# Shaping a minibinder against a Bacillota acetyltransferase domain

Our starting design is a helical minibinder of 71 residues, resting its second and fourth helices against an N-acetyltransferase domain-containing protein from Bacillota.

The target: MENERIFLRDSSFDDCGKFAEWETNPFVSTFFTIDDDRDYEEITREFIERSRDETKRQFTVCLKDTGEAIGRIYISNIDSHYDSLDITRIYIAKREYRGKGYGEEALRKIVKWAFEEMNAERVTLDHFTDNIKASSLYDKVGFVREGIMRHGGKKNGEYIDMCLRSMLRQEYFSNK

The starting design: DDDDDDDDMSDEERERRMRIMAILIEEIRELLEEDSGGPIDDDEDEVLENMSYDELQELFQRLLEERRQRR

Computed backbone of the complex, before any changes:
Amino acid sequence: MENERIFLRDSSFDDCGKFAEWETNPFVSTFFTIDDDRDYEEITREFIERSRDETKRQFTVCLKDTGEAIGRIYISNIDSHYDSLDITRIYIAKREYRGKGYGEEALRKIVKWAFEEMNAERVTLDHFTDNIKASSLYDKVGFVREGIMRHGGKKNGEYIDMCLRSMLRQEYFSNK
Amino acid sequence: DDDDDDDDMSDEERERRMRIMAILIEEIRELLEEDSGGPIDDDEDEVLENMSYDELQELFQRLLEERRQRR
Repeated sequence: MENERIFLRDSSFDDCGKFAEWETNPFVSTFFTIDDDRDYEEITREFIERSRDETKRQFTVCLKDTGEAIGRIYISNIDSHYDSLDITRIYIAKREYRGKGYGEEALRKIVKWAFEEMNAERVTLDHFTDNIKASSLYDKVGFVREGIMRHGGKKNGEYIDMCLRSMLRQEYFSNK
Repeated sequence: DDDDDDDDMSDEERERRMRIMAILIEEIRELLEEDSGGPIDDDEDEVLENMSYDELQELFQRLLEERRQRR
């Protein structure tokens, strides 16, 4: 049996300070459509609004042995008609935990949640086309490239091409 | 135990908390109006406007949990 090192919990209002600290740091924000001028109030307002929205879920990635919050997963576009959802943001926030497989563990846990608990048919995500680390990770976990969303992202007023990927329910259970 | 952080907060932090409270009040009002099918009355609104930061957070989280359970 693998030694599980992390768990996911629903994010709470108390996490907003952490989210603000992380998402205003270029270490995190560089590879996401997170504008450089975001602040605590904006991030907290978004958290509150997303918490109210039934099409969204917000998770905090925590170390199993200490409970320390080390990352975030934000799910959007939960659609009960098409049985689909989008992994809109997923990151490990702290430099000391990067490069050690925690991001892969977090991704595999949320994919399991999507297919086994939410009974999804289709799970999507996207990333900057030049994000080689993300591309390699998503390939490894089993996401299939669908194409380029031309100007599908925007950051600091500039439009960015995004690579769209997906995983289908049959693919998940065939490769479990 | 009284863990009120107001005495230890900077003016900037206090102002930020006040703005967050306004957001919470607005979102809670909307949740309550969706549940009741109409606007909340003046008495209910006065209760919201007089809640503390911690009370608003707890109410918001409770209302959200109740909505998730209804599904």

The binder's Ile20, Ile23, Leu24 and Phe60 cover a hydrophobic patch around the target's Phe13 and Ile48. Nearby, its Glu27, Glu30 and Glu34 pair with the target's Arg52, while its Arg67 and Arg71 pair with the target's Glu54.

Nothing here has been assayed: every structure and every effect on binding comes from a model. We compare each candidate with the working design, the best so far.

## 1. Leucine in place of Phe60

If we put leucine here, binding is predicted to stay about the same. Phe60, on the fourth helix, lies against the target's Ile48 and Ser51. The leucine candidate cannot be placed confidently, so its contacts are unknown. We keep phenylalanine.

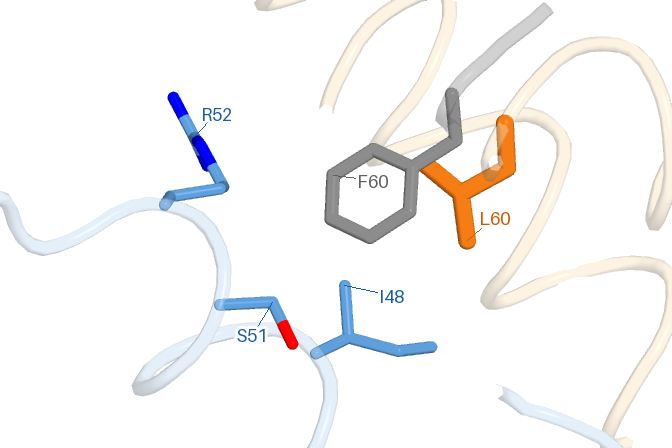
Leucine (orange) in place of Phe60 (gray), with the target's Ile48, Ser51 and Arg52 (blue). Throughout, dashed lines are the polar contacts of just the one model drawn; the text counts only contacts that most of the models share.

## 2. Isoleucine in place of Arg68

In silico, this candidate's affinity is on par with the working design's. Arg68, late in the fourth helix, has no consistent partner. Isoleucine touches the target's Asp10, but a hydrocarbon probably gains little beside a carboxylate. Arginine stays.

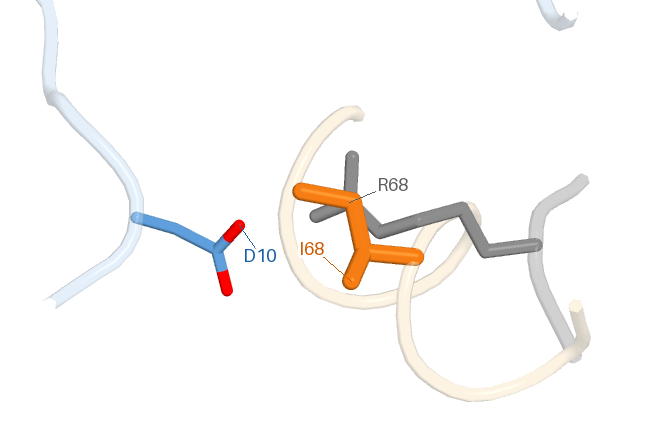
Isoleucine in place of Arg68, with the target's Asp10.

## 3. Asparagine in place of Glu27

Relative to the working design, asparagine makes a better predicted binder. This second-helix position still touches the target's Ile48, but trades its salt bridge with Arg52 for a hydrogen bond. The binder's Gln61 also gains a hydrogen bond to the target's Phe13 backbone. Perhaps a neutral amide sits more comfortably at the hydrophobic patch's edge. We adopt Asn27.

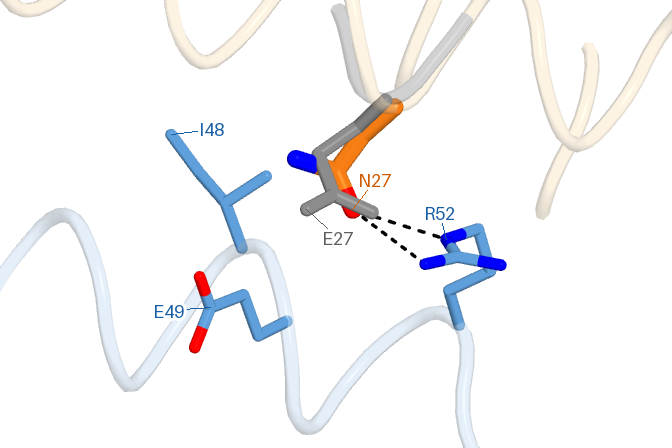
Asparagine in place of Glu27, with the target's Ile48, Glu49 and Arg52.

## 4. Arginine in place of Glu34

If we reverse this charge, binding is expected to change little. Glutamate pairs with the target's Arg52, whereas arginine pairs with its Glu54. One salt bridge apparently substitutes for the other, and we keep Glu34.

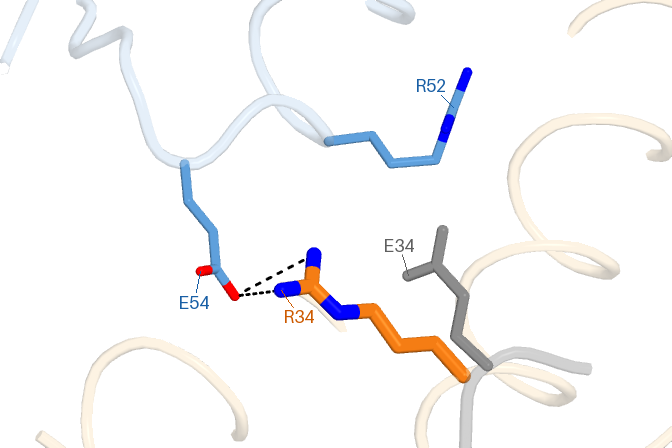
Arginine in place of Glu34, with the target's Arg52 and Glu54.

## 5. Proline in place of Ile20, asparagine in place of Leu31

Computed affinity falls steeply. In the working design, Ile20 meets the target's Phe13, Tyr40 and Thr44, and Leu31 leans on its Arg52. The candidate has no reliable placement. Proline may disrupt the second helix, but we cannot separate the mutations, and we discard both.

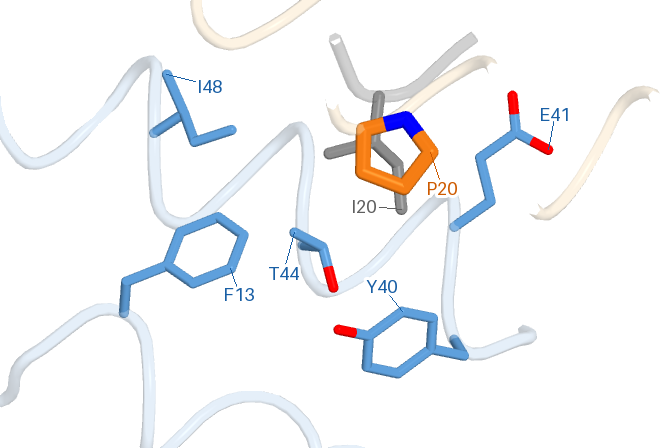
Proline in place of Ile20, laid onto the earlier design's pose, with the target's Phe13, Tyr40, Glu41, Thr44 and Ile48.

## 6. Asparagine in place of Gln61

Against the working design, this is a better predicted binder. The shorter amide, on the fourth helix, keeps the hydrogen bond to the target's Phe13 backbone but leaves Ser12. The binder's Arg16 also leaves the target's Tyr40. These losses do not explain the gain. Asn61 goes forward.

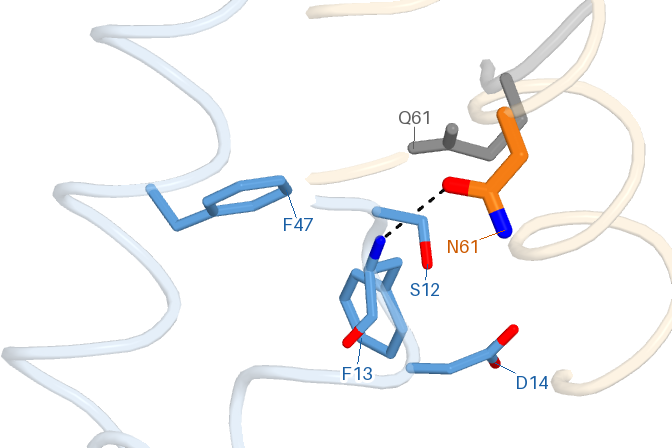
Asparagine in place of Gln61, with the target's Ser12, Phe13, Asp14 and Phe47.

## 7. Glutamine in place of both Arg16 and Leu31

If we introduce both glutamines into the second helix, binding is predicted to improve. Gln16 touches the target's Glu41, as arginine did. Gln31 hydrogen-bonds to the target's Arg52, which leucine could only lean against.

The binder's Asn27 switches its hydrogen bond from Arg52 to the target's Ile48 backbone. Its Glu30 gains a salt bridge with that arginine, and its Phe60 reaches the target's Phe13. Neither mutation can take sole credit, and we keep both.

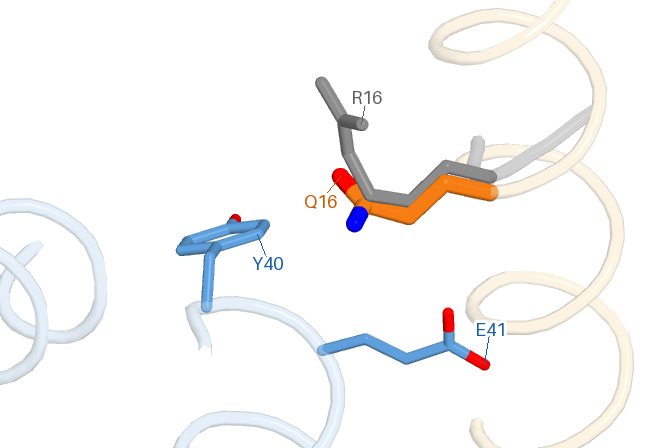
Glutamine in place of Arg16, with the target's Tyr40 and Glu41.

## 8. Serine in place of Asn61

In silico, affinity improves. Asparagine at this point hydrogen-bonds to the target's Phe13 backbone and Asp14, while serine only grazes Phe13. However, the binder's Gln57 now bonds to Asp14, and its Arg71 takes over from Arg68 in pairing with the target's Asp10. A smaller side chain may let its neighbors settle better. We adopt Ser61.

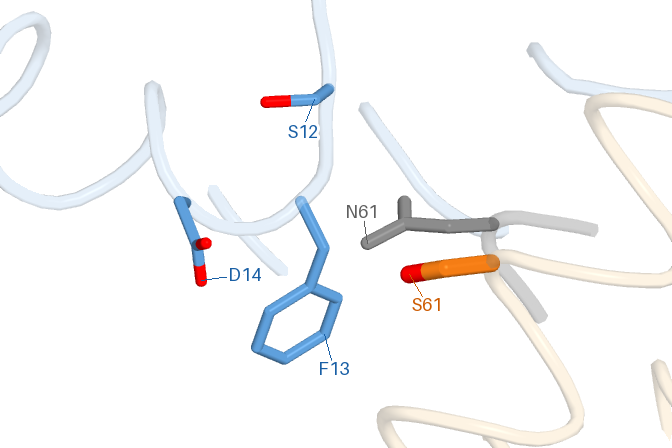
Serine in place of Asn61, with the target's Ser12, Phe13 and Asp14.

## 9. Lysine in place of Arg67

Relative to the working design, lysine makes a poorer predicted binder. Arg67, on the fourth helix, lies against the target's Arg52 despite their like charges, hydrogen-bonds to its backbone and pairs with Glu54. Lysine retains the backbone bond and touches Glu54, but loses the salt bridge and the packing against Arg52. We keep arginine.

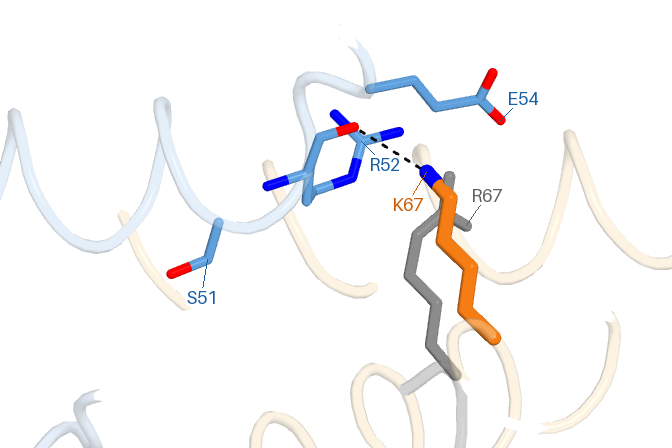
Lysine in place of Arg67, with the target's Ser51, Arg52 and Glu54.

## 10. Phenylalanine in place of Leu24, lysine in place of Arg67

If we combine these, binding is expected to weaken. Phe24 meets the target's Phe13 and Ile48, as leucine does. Lys67 keeps the Glu54 salt bridge this time, yet again fails to lie against the target's Arg52, suggesting that arginine's flat guanidinium group matters beyond its charge. Lysine alone already fares worse, so we cannot blame Phe24. Neither is kept.

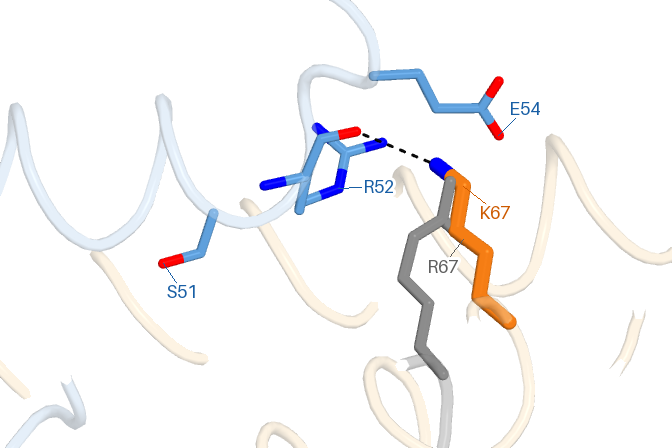
Lysine in place of Arg67, with the target's Ser51, Arg52 and Glu54.

## 11. Lysine in place of Arg68

Computed affinity declines. Arg68 by now touches the target's Asp10 and hydrogen-bonds to its Ser11 backbone. Lysine keeps only the Asp10 contact, and the binder's Arg71 loses its salt bridge there. Since isoleucine was tolerated earlier, arginine's value probably depends on this newer arrangement. Arg68 stays.

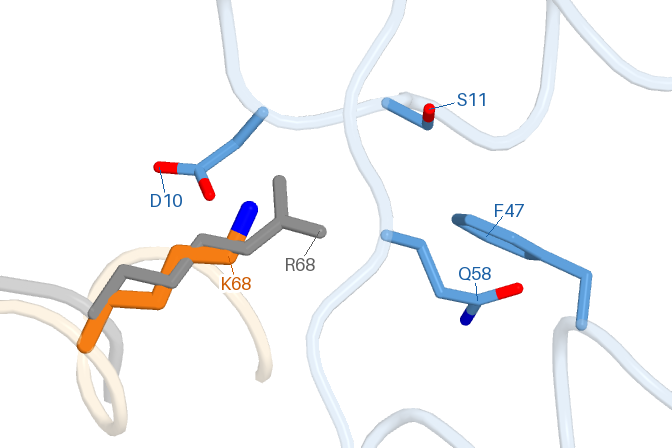
Lysine in place of Arg68, with the target's Asp10, Ser11, Phe47 and Gln58.

## 12. Leucine in place of Arg67

Compared with the working design, this is a far poorer predicted binder. No trustworthy pose emerges, so we can only reason that leucine cannot supply arginine's polar interactions with the target's Arg52 backbone and Glu54. We set it aside.

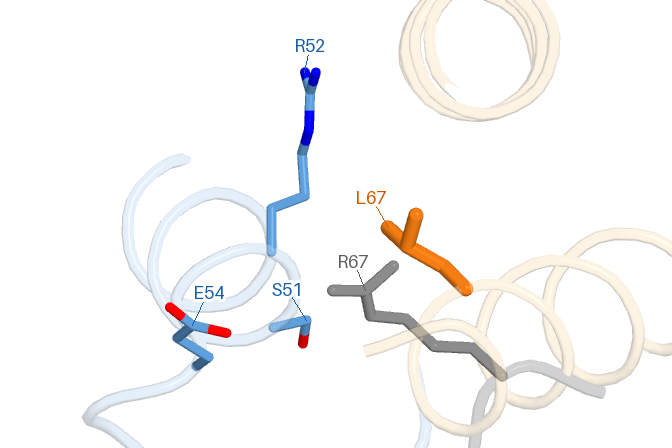
Leucine in place of Arg67, with the target's Ser51, Arg52 and Glu54.

## 13. Tryptophan in place of Phe60

If we enlarge this ring, binding is predicted to weaken sharply. Phe60 now spans the target's Phe13, Phe47, Ile48 and Ser51. Tryptophan touches just Ile48 and Arg52, and the binder's Leu64 loses the target's Phe47. The larger ring seems not to fit, and we reject it.

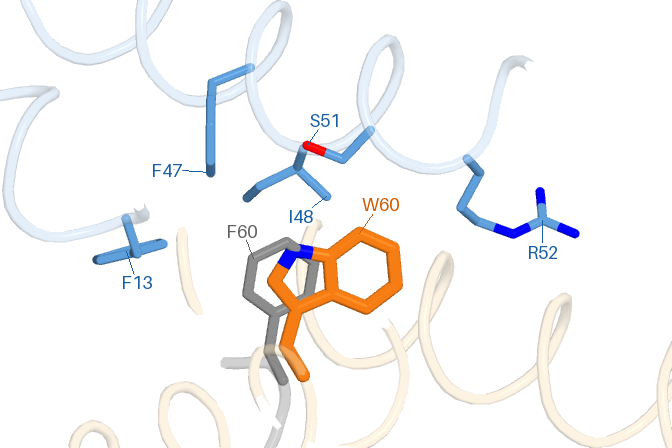
Tryptophan in place of Phe60, with the target's Phe13, Phe47, Ile48, Ser51 and Arg52.

## 14. Isoleucine in place of Phe60

In silico, affinity drops a long way. Isoleucine reaches only the target's Phe13, and the binder's Ile23 and Leu24 lose the target's Ile48. Hydrophobicity alone seems insufficient here. Leucine's earlier tie came in a different design, with an uncertain pose. Phenylalanine stays.

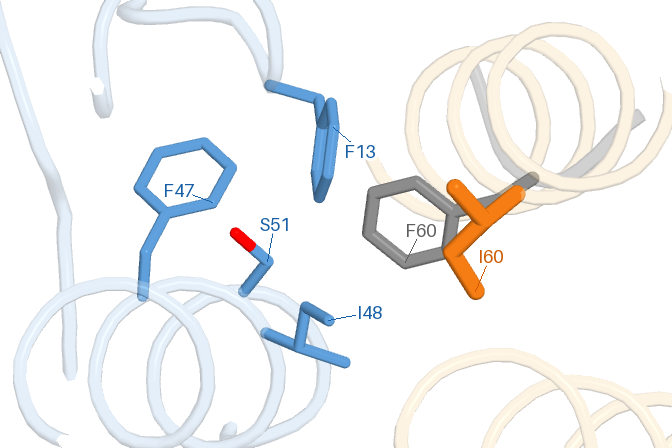
Isoleucine in place of Phe60, with the target's Phe13, Phe47, Ile48 and Ser51.

## 15. Asparagine in place of Phe60

Relative to the working design, asparagine makes a much poorer predicted binder. It merely brushes the target's Ile48, and the binder's Asn27 and Gln31 lose their hydrogen bonds to the target. A small polar group probably leaves the patch poorly covered. We keep Phe60.

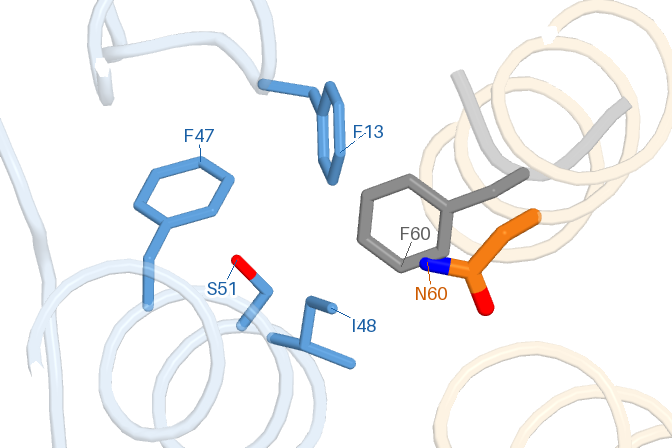
Asparagine in place of Phe60, with the target's Phe13, Phe47, Ile48 and Ser51.

## 16. Glutamate in place of Gln31

If we add this charge, binding is expected to weaken. A salt bridge replaces glutamine's hydrogen bond and packing with the target's Arg52. Meanwhile, the binder's Asn27 loses the target's Ile48 backbone, and its Phe60 loses Phe13 and Phe47. With the binder's Glu30 and Glu34 nearby, another acid may be too many. Gln31 stays.

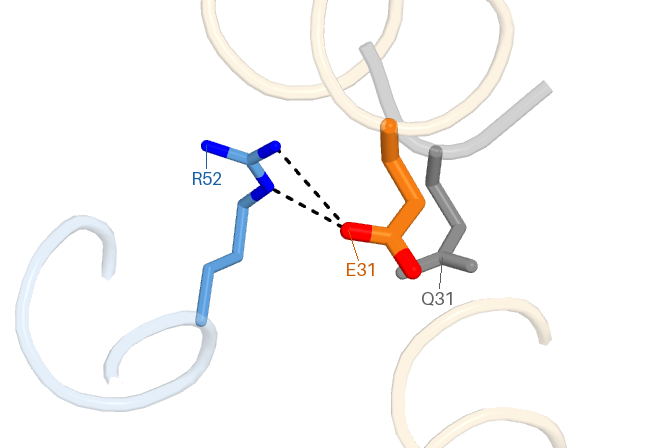
Glutamate in place of Gln31, with the target's Arg52.

## What this target wants

The best design is candidate 8, with glutamine in place of Arg16 and Leu31, asparagine in place of Glu27 and serine in place of Gln61. Its modelled interface is confident, and its predicted binding is far better than the start's.

Its sequence: DDDDDDDDMSDEEREQRMRIMAILIENIREQLEEDSGGPIDDDEDEVLENMSYDELQELFSRLLEERRQRR

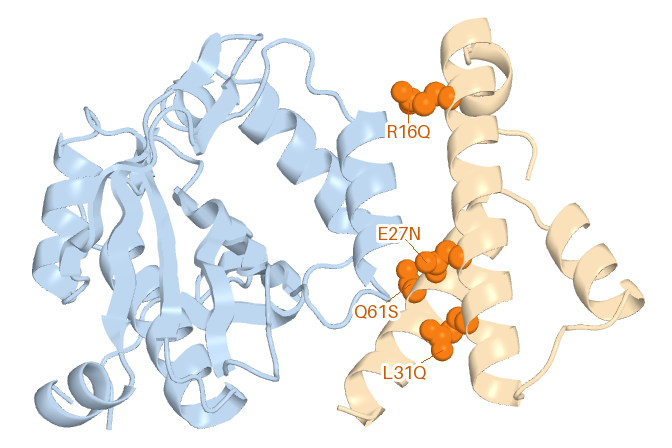
The final complex, with the target pale blue, the binder pale orange and side chains that differ from the start as orange spheres.

The predictions favor a hydrophobic center, with the binder's Phe60, supported by Ile20, Ile23, Leu24 and Leu64, covering the target's patch around Phe13, Phe47 and Ile48. Beside the target's Arg52, they favor neutral amides at binder positions 27 and 31, while position 34 tolerated either charge. They also favor a small serine at 61, and arginines at 67 and 68 to reach the backbone of the target's loops.

They argue against tryptophan, isoleucine or asparagine at 60, lysine for either arginine, leucine at 67, glutamate at 27 or 31 and, more tentatively, proline in the second helix.